# Mutating a minibinder against holo-[acyl-carrier-protein] synthase

The target is holo-[acyl-carrier-protein] synthase from Thermoflexales.

Target sequence: MIAIGVDILEIRRMEQAIARFGDRLLRRVFTPAERQACRGRVAEYAARFAAKEAVAKALGVGLRIMAREGIGFHDVEILPDHRGQPHVHLRGWAAERARVLGLKQWAVSMTHDGGFAIAVVASIGGLSSLDLPPEHRS

Starting binder sequence: MDLIDISGWTPEQKKKKLEEVAKSFFENREEFKKAKTLKEKKEVLKQRAINLANYLMLIGGYDKARVNV

Predicted complex (target, then binder):
């Protein structure tokens, strides 16, 4: 199975939300490591917000602030590796949802262009005909 | 382009479709640059996501995909 989630948002909307709600919003949505990786740059926050939404879309759920059935903002963490490439780290209910769906491998692309932040998330899991031993392919 | 169903496809059918998907990637990239509104950009991203899903099905041998934009 292949699952793809995409999100796009205006960077100005993230800027306005930060202006209105301040550091409380940043702590609510982003982990300490994510906030450190963003270095106060609004476009970086917007891209990671889009990536968290894209992960939720790939999992077929919403990001939930108050309900127990959704995934939380901190259940999805987007951090750079040693080369600066973003990686998806799942915890809690997001990790459990991925496990139930059999979605094991995750890739994310984030960009910001022309005042928009864009994230594309792809996940694969389960057996394809190429992964099965020959005796199981009938 | 819509999500494809590769059930029962020959290798030749898959190869031919891969060429179409590759062409669509190039076309979609130029369309994204031209799109100005959020709605226009989102529609192009939907097509790019479908192309990506089709590509992964073709090269990975997966017959199921879900795309949500």
């Amino acid at each position: 199975m292949i699952a793809i989630g995409v999100d796009i948002l205006e960077i100005r909307r993230m800027e306005q939300a930060i202006a209105r709600f301040g550091d409380r919003l940043l702590r609510r949505v982003f982990t300490p490591a994510e906030r450190q990786a963003c270095r106060g740059r609004v476009a970086e926050y917007a891209a990671r917000f889009a990536a968290k939404e894209a992960v939720a879309k790939a999992l077929g759920v919403g990001l939930r602030i108050m309900a127990r059935e959704g995934i939380g903002f901190h259940d999805v963490e987007i951090l750079p590796d040693h080369r600066g490439q973003p990686h998806v780290h799942l915890r809690g209910w997001a990790a459990e949802r991925a496990r139930v769906l059999g979605l094991k491998q995750w890739a994310v692309s984030m960009t910001h262009d022309g005042g928009f932040a864009i994230a594309v998330v792809a996940s694969i899991g389960g057996l394809s005909s190429l992964d099965l031993p020959p005796e199981h392919r009938s | 382009m819509d999500l494809i169903d590769i059930s029962g496809w020959t290798p030749e059918q898959k190869k031919k479709k891969l060429e179409e998907v590759a062409k669509s990637f190039f076309e979609n990239r130029e369309e994204f640059k031209k799109a100005k509104t959020l709605k226009e950009k989102k529609e192009v991203l939907k097509q790019r996501a479908i192309n990506l899903a089709n590509y992964l099905m073709l090269i990975g041998g997966y017959d199921k995909a879900r795309v949500n934009v």

Every structure here is modeled, and every binding outcome is a prediction drawn from those models rather than a measurement.

## 1. N68T

The binder mutation N68T leaves predicted affinity essentially unchanged. Like asparagine, threonine at this strand position forms backbone hydrogen bonds with target I4 and V6 and rests against target K57. Bonds between main chains need no particular side chain, which probably explains the tolerance. The starting design remains the current lead.

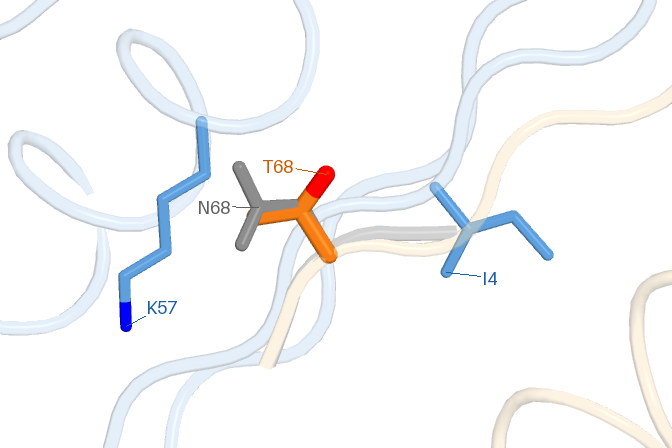
N68T beside target I4 and K57, with the old side chain in gray, the new one in orange and target residues in blue. The close-ups each come from a single predicted structure, whose polar contacts are dashed; some don't hold up in repeat predictions, and the text doesn't count them.

## 2. G60R and A65M

With G60R and A65M together, predicted affinity falls sharply. Binder G60, in the second helix, makes a backbone hydrogen bond to target S128, whereas arginine finds no lasting partner. On the strand, M65 keeps alanine's contact with target I2. Other contacts rearrange, with binder M57 losing target I2 and binder Y62 losing target M1. The larger side chains may disturb the connection between helix and strand, but neither can be blamed alone.

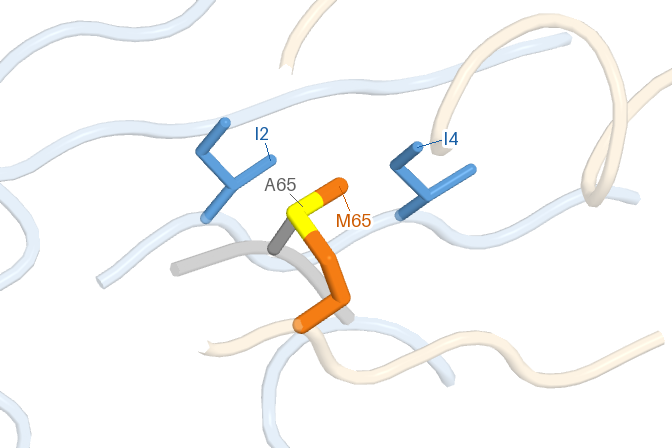
A65M with target I2 and I4.

## 3. K42N and A53G

Combining K42N and A53G ranks far worse, and the binder can no longer be placed reliably on the target. In the current lead, K42 lies against target I8, despite the nearby positive charge of target K57, and A53 grazes target I2 and I4. Asparagine lacks lysine's long hydrocarbon stem and glycine tends to destabilize helices, so either could be responsible.

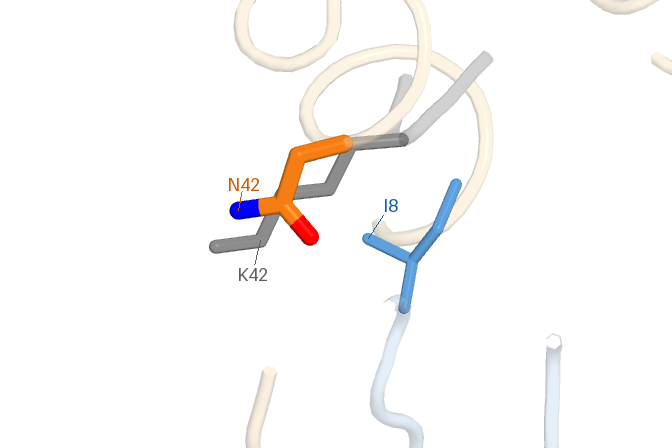
K42N with target I8.

## 4. A49L and L56V

The pair A49L and L56V is expected to reduce affinity greatly, and it yields no dependable model of the complex. Before mutation, binder A49 lightly brushes target I4 and V6, while L56 meets target I2. Leucine may crowd the first site, or the shorter, β-branched valine may suit the helix poorly at the second.

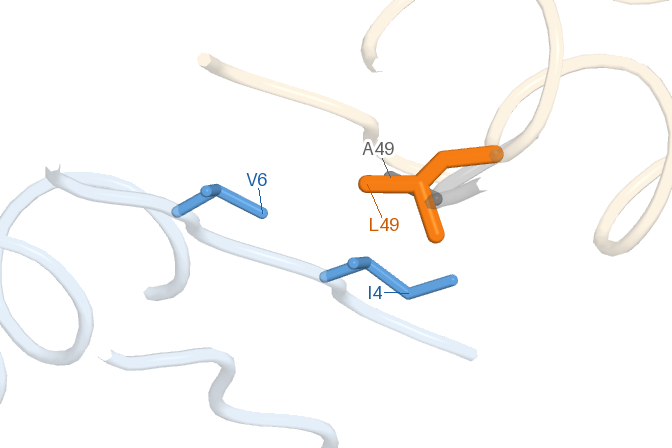
A49L with target I4 and V6.

## 5. L38I and R66Q

A variant carrying L38I and R66Q ranks level with the current lead and is not retained. Isoleucine preserves leucine's hydrophobic contacts with target I8 and F116. Glutamine gives up arginine's hydrogen bond to the backbone of target A58, but still touches target M1 and pairs with the main chain of target I2 and I4. The strand pairing appears to matter more than that extra bond.

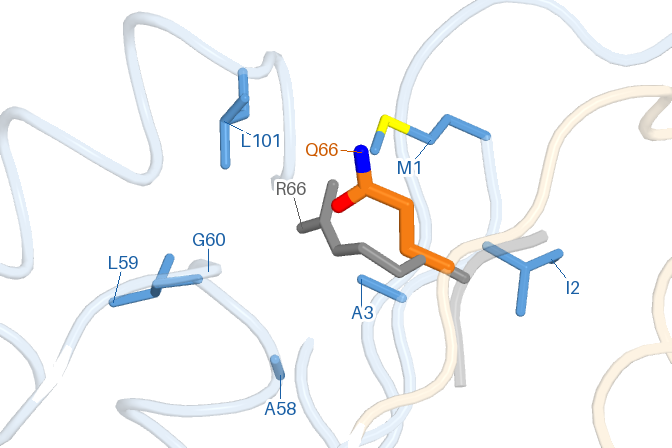
R66Q among target residues including M1, I2, A3 and A58.

## 6. R29A

Predicted affinity holds steady with R29A. Neither arginine nor alanine at this position in the binder's first helix maintains contact with the target. Binder V67 gains a contact with target I4 without evident benefit, and the current lead stands.

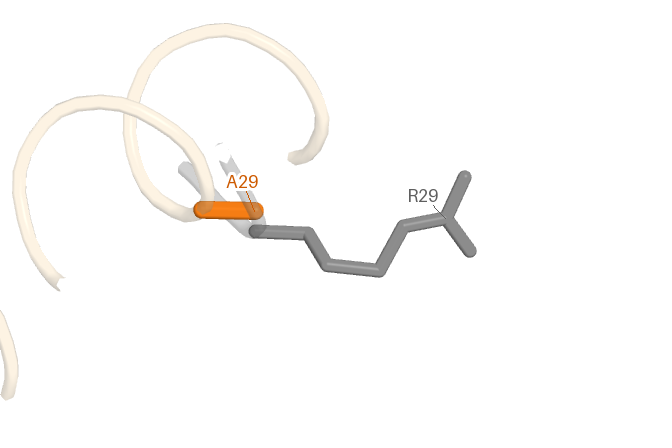
R29A, with no target residue near enough to show.

## 7. L56V and M57Q

When L56V is paired with M57Q, predicted affinity decreases. Valine still reaches target I2, but the polar glutamine only skims it where methionine sits firmly. Binder Y62 and A65 also lose their contacts with target I2. A loosened hydrophobic cluster around that residue is a plausible cause, though the two mutations cannot be separated.

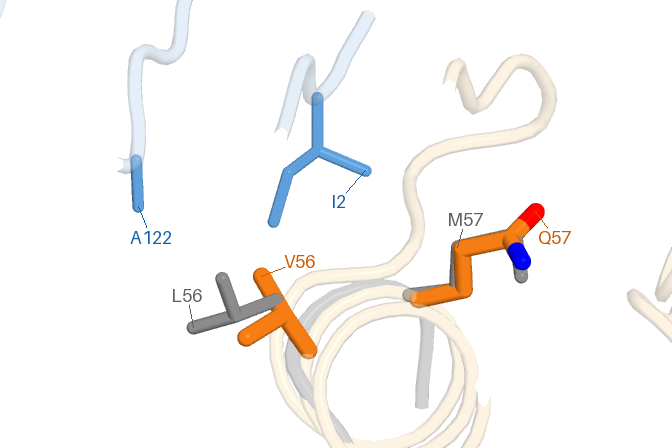
L56V and M57Q with target I2 and A122.

## 8. K41L

On its own, K41L makes predicted affinity fall steeply. The binder's lysine lies against both target I8 and F116, while leucine retains only I8. Lysine's long, flexible chain probably reaches the aromatic ring where the shorter leucine cannot. Even on a nonpolar patch, reach may count for more than hydrophobicity.

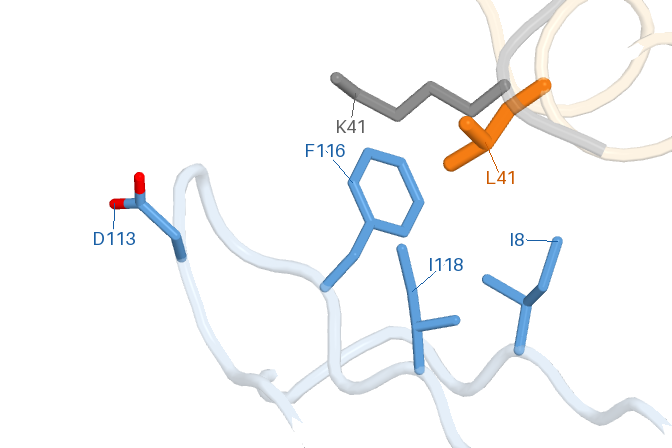
K41L with target I8, D113, F116 and I118.

## 9. M57L and I59E

The variant with M57L and I59E ranks worse, leaving the starting design as the current lead. Leucine maintains methionine's contact with target I2. Glutamate loses isoleucine's faint contact with target L130, and binder Y62 separates from target M1. These small losses may contribute, as may the new charge in the helix, but the contacts do not settle the cause.

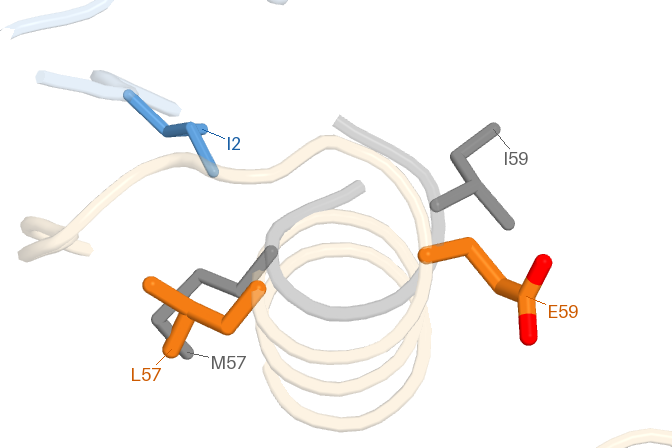
M57L and I59E with target I2.

## 10. A22L and E43K

With A22L and E43K, predicted affinity rises, and this variant becomes the current lead. Neither position engages the target consistently, before or after mutation. The visible gain is between binder V67 and target I4, but that contact also appears with R29A, which brings no improvement. An effect on the binder's own helices is possible, and neither mutation can be credited individually.

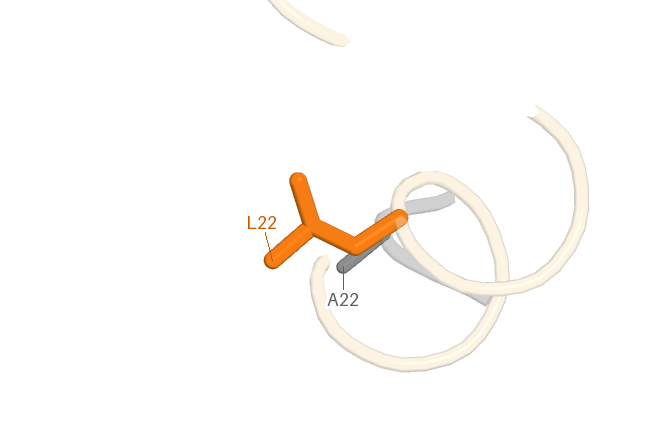
A22L, with no target residue near enough to show.

## 11. N54M

Adding N54M is expected to enhance affinity, and it joins A22L and E43K in the current lead. The contacts offer no explanation, since neither residue has a lasting partner on the target. Methionine favors helices more than asparagine does, so it may steady the second helix, which carries much of the binding surface.

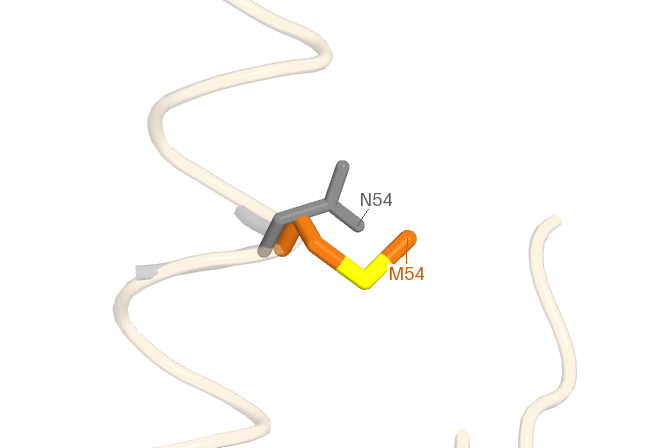
N54M, with no target residue within drawing range.

## 12. A49G

A49G makes no appreciable difference to predicted affinity and is not kept. The binder's alanine brushes target I4 and V6, and glycine brushes only I4. The methyl group seems to contribute little. This fits the idea that leucine crowds the site in variant 4, although it does not prove it.

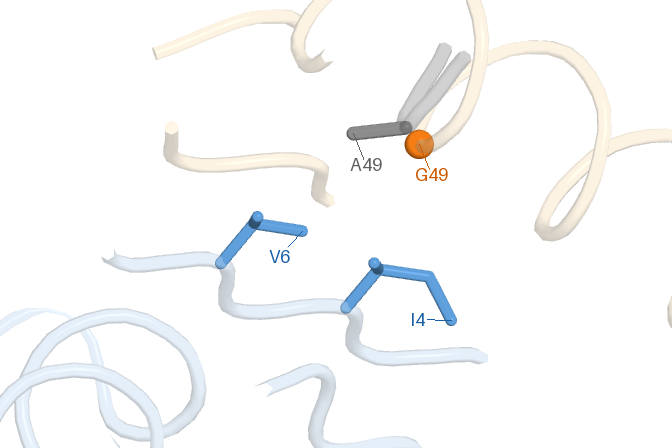
A49G with target I4 and V6.

## 13. L56F and Y62F

Introducing L56F and Y62F decreases predicted affinity. Binder F56 still meets target I2, and F62 keeps target M1 and I2 while exchanging S128 for I124. Nearby, binder G60 and G61 lose their backbone hydrogen bonds to target S128 and S129, and binder M57 loses target I2. The added bulk or the missing hydroxyl may shift the end of the helix and the loop that follows.

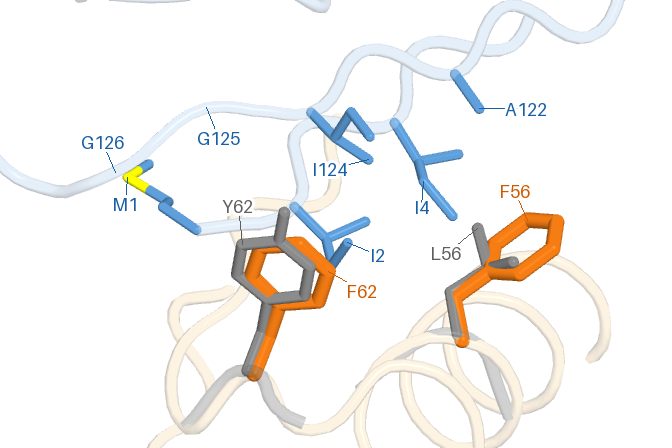
L56F and Y62F among target residues including M1, I2, I4 and I124.

## 14. A53Y and G60E

Together, A53Y and G60E rank far worse, with no reliable bound arrangement. In the current lead, A53 sits at the fringe of target I2 and I4, and G60 bonds through its backbone to target S128. Tyrosine may be too large for the first site, and glutamate may resist a backbone shape that glycine adopts easily. Both positions also figure in earlier steep losses, always alongside another mutation.

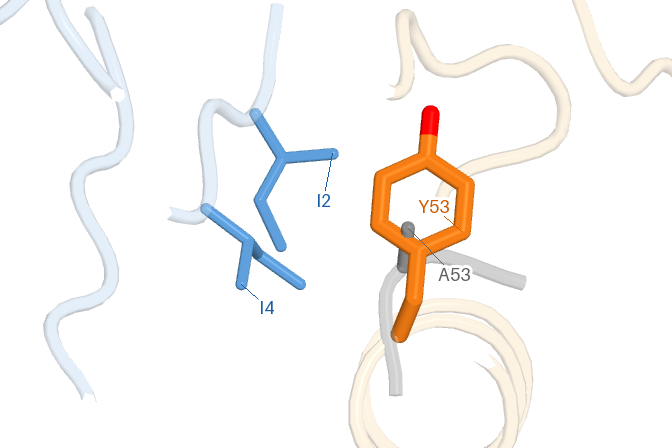
A53Y with target I2 and I4.

## 15. R48F

Predicted affinity increases with R48F, which is carried into the current lead. Arginine at this position in the second helix has no sustained contact with the target, whereas phenylalanine settles against target V120. The ring probably extends the buried hydrophobic surface by covering a valine that offers little to a charged group.

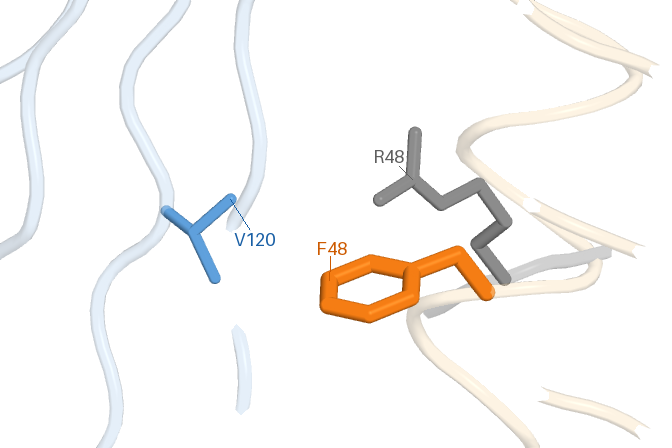
R48F with target V120.

## 16. L38K and N68T

The combination of L38K and N68T leaves predicted affinity about where it is, so the current lead stays. Lysine retains leucine's contacts with target I8 and F116, presumably through its hydrocarbon stem, though its charge approaches the similarly charged target R13. Threonine preserves the strand pairing with target I4 and V6. It lacks the hydrogen bond that N68 makes to the backbone of target K57 in the current lead, apparently at little cost.

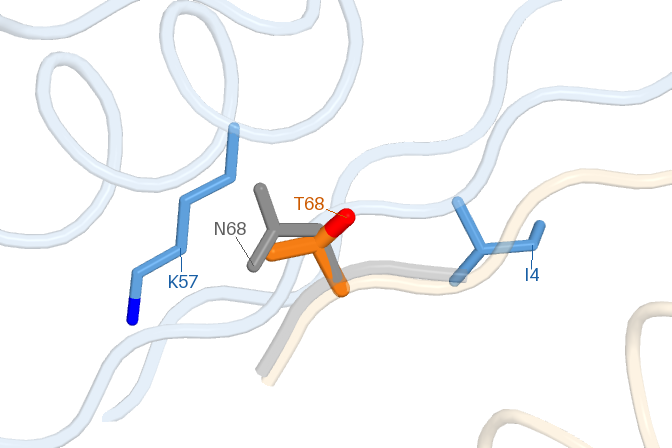
N68T with target I4 and K57.

## 17. L52F

L52F ranks about the same as the current lead and is not adopted. Phenylalanine keeps leucine's contact with target I4 and adds target V120. Binder F48 already covers that valine, which may be why a second ring brings no clear gain.

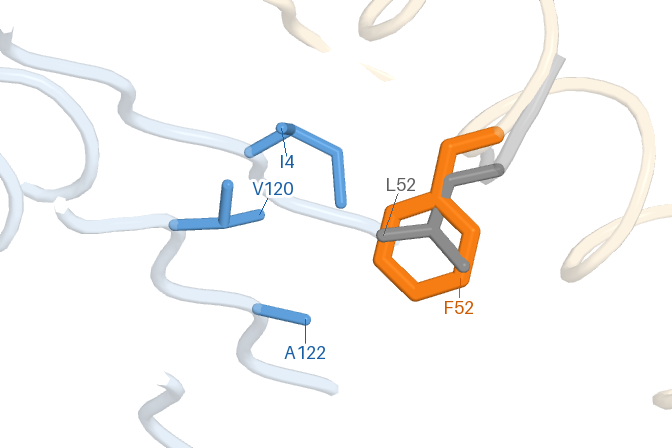
L52F with target I4, V120 and A122.

## 18. N68Q

With N68Q, predicted affinity is effectively unchanged, and asparagine stays. Glutamine maintains the backbone bonds to target I4 and V6 and still leans on target K57, but loses the hydrogen bond to that lysine's backbone. As with threonine, main-chain pairing seems to be sufficient.

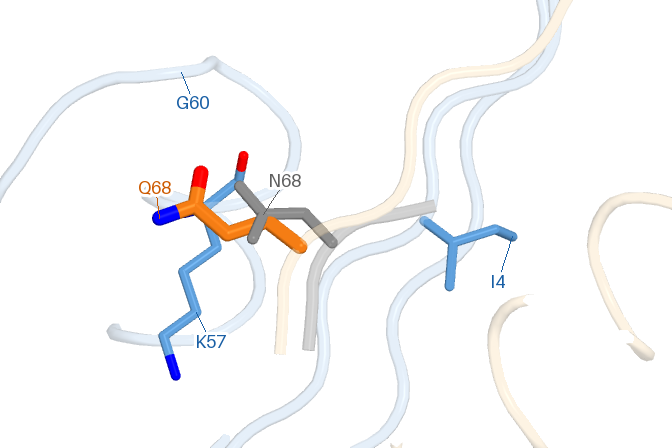
N68Q with target I4, K57 and G60.

## 19. L38Y

L38Y is expected to have little effect on affinity and does not displace the current lead. Tyrosine contacts target I8 and F116, just as leucine, isoleucine and lysine do. This binder position appears to accept varied shapes that supply some nonpolar surface.

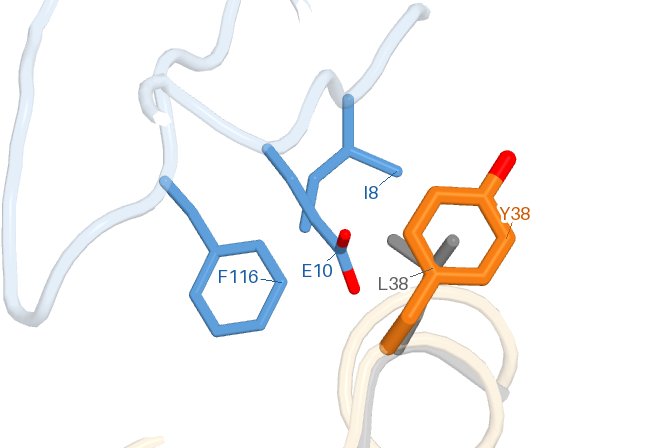
L38Y with target I8, E10 and F116.

## What the predictions favor

The best design carries A22L, E43K, R48F and N54M. It ranks far better than the starting design, and its interface is modeled with confidence.

Final binder sequence: MDLIDISGWTPEQKKKKLEEVLKSFFENREEFKKAKTLKEKKKVLKQFAINLAMYLMLIGGYDKARVNV

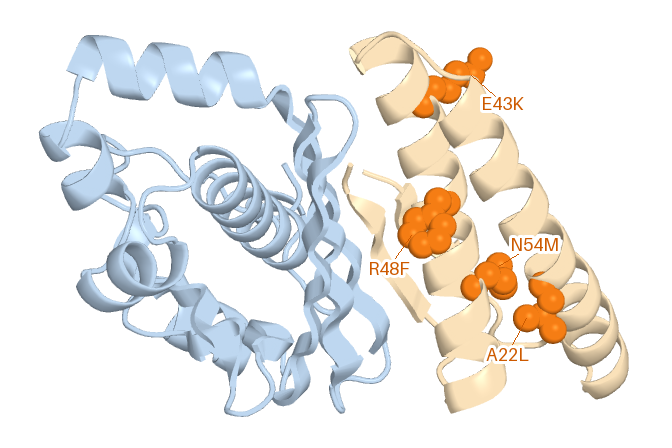
The final complex, with the target in pale blue, the binder in pale orange and the side chains that differ from the start as orange spheres.

The predictions favor a binder that covers the target's hydrophobic strands with a helix and pairs with them through a strand of its own. Along that helix, binder L38, K41, K42 and L45 surround target I8, with L45 and the first helix's F32 also meeting target I118. Binder F48 covers target V120, and L52 and V67 meet target I4. Binder L56, M57, Y62 and A65 enclose target I2. These sites call for nonpolar surface of suitable reach: phenylalanine is preferred to arginine at 48, and lysine is strongly preferred to leucine at 41, while 38 is permissive.

On the strand, binder K64, R66 and N68 bond to the backbone of target I2, I4 and V6. The polar replacements tested at 66 and 68 preserve this pairing and are tolerated. Away from the interface, the predictions favor methionine at 54 and the pair L22 and K43, possibly because they support the binder's fold.

The clearest thing to avoid is losing the contact between binder K41 and target F116. Evidence from paired mutations, which is less certain, also argues for keeping K42, small residues at 49 and 65, alanine at 53 and glycine at 60, and against loosening or crowding the hydrophobic cluster around target I2.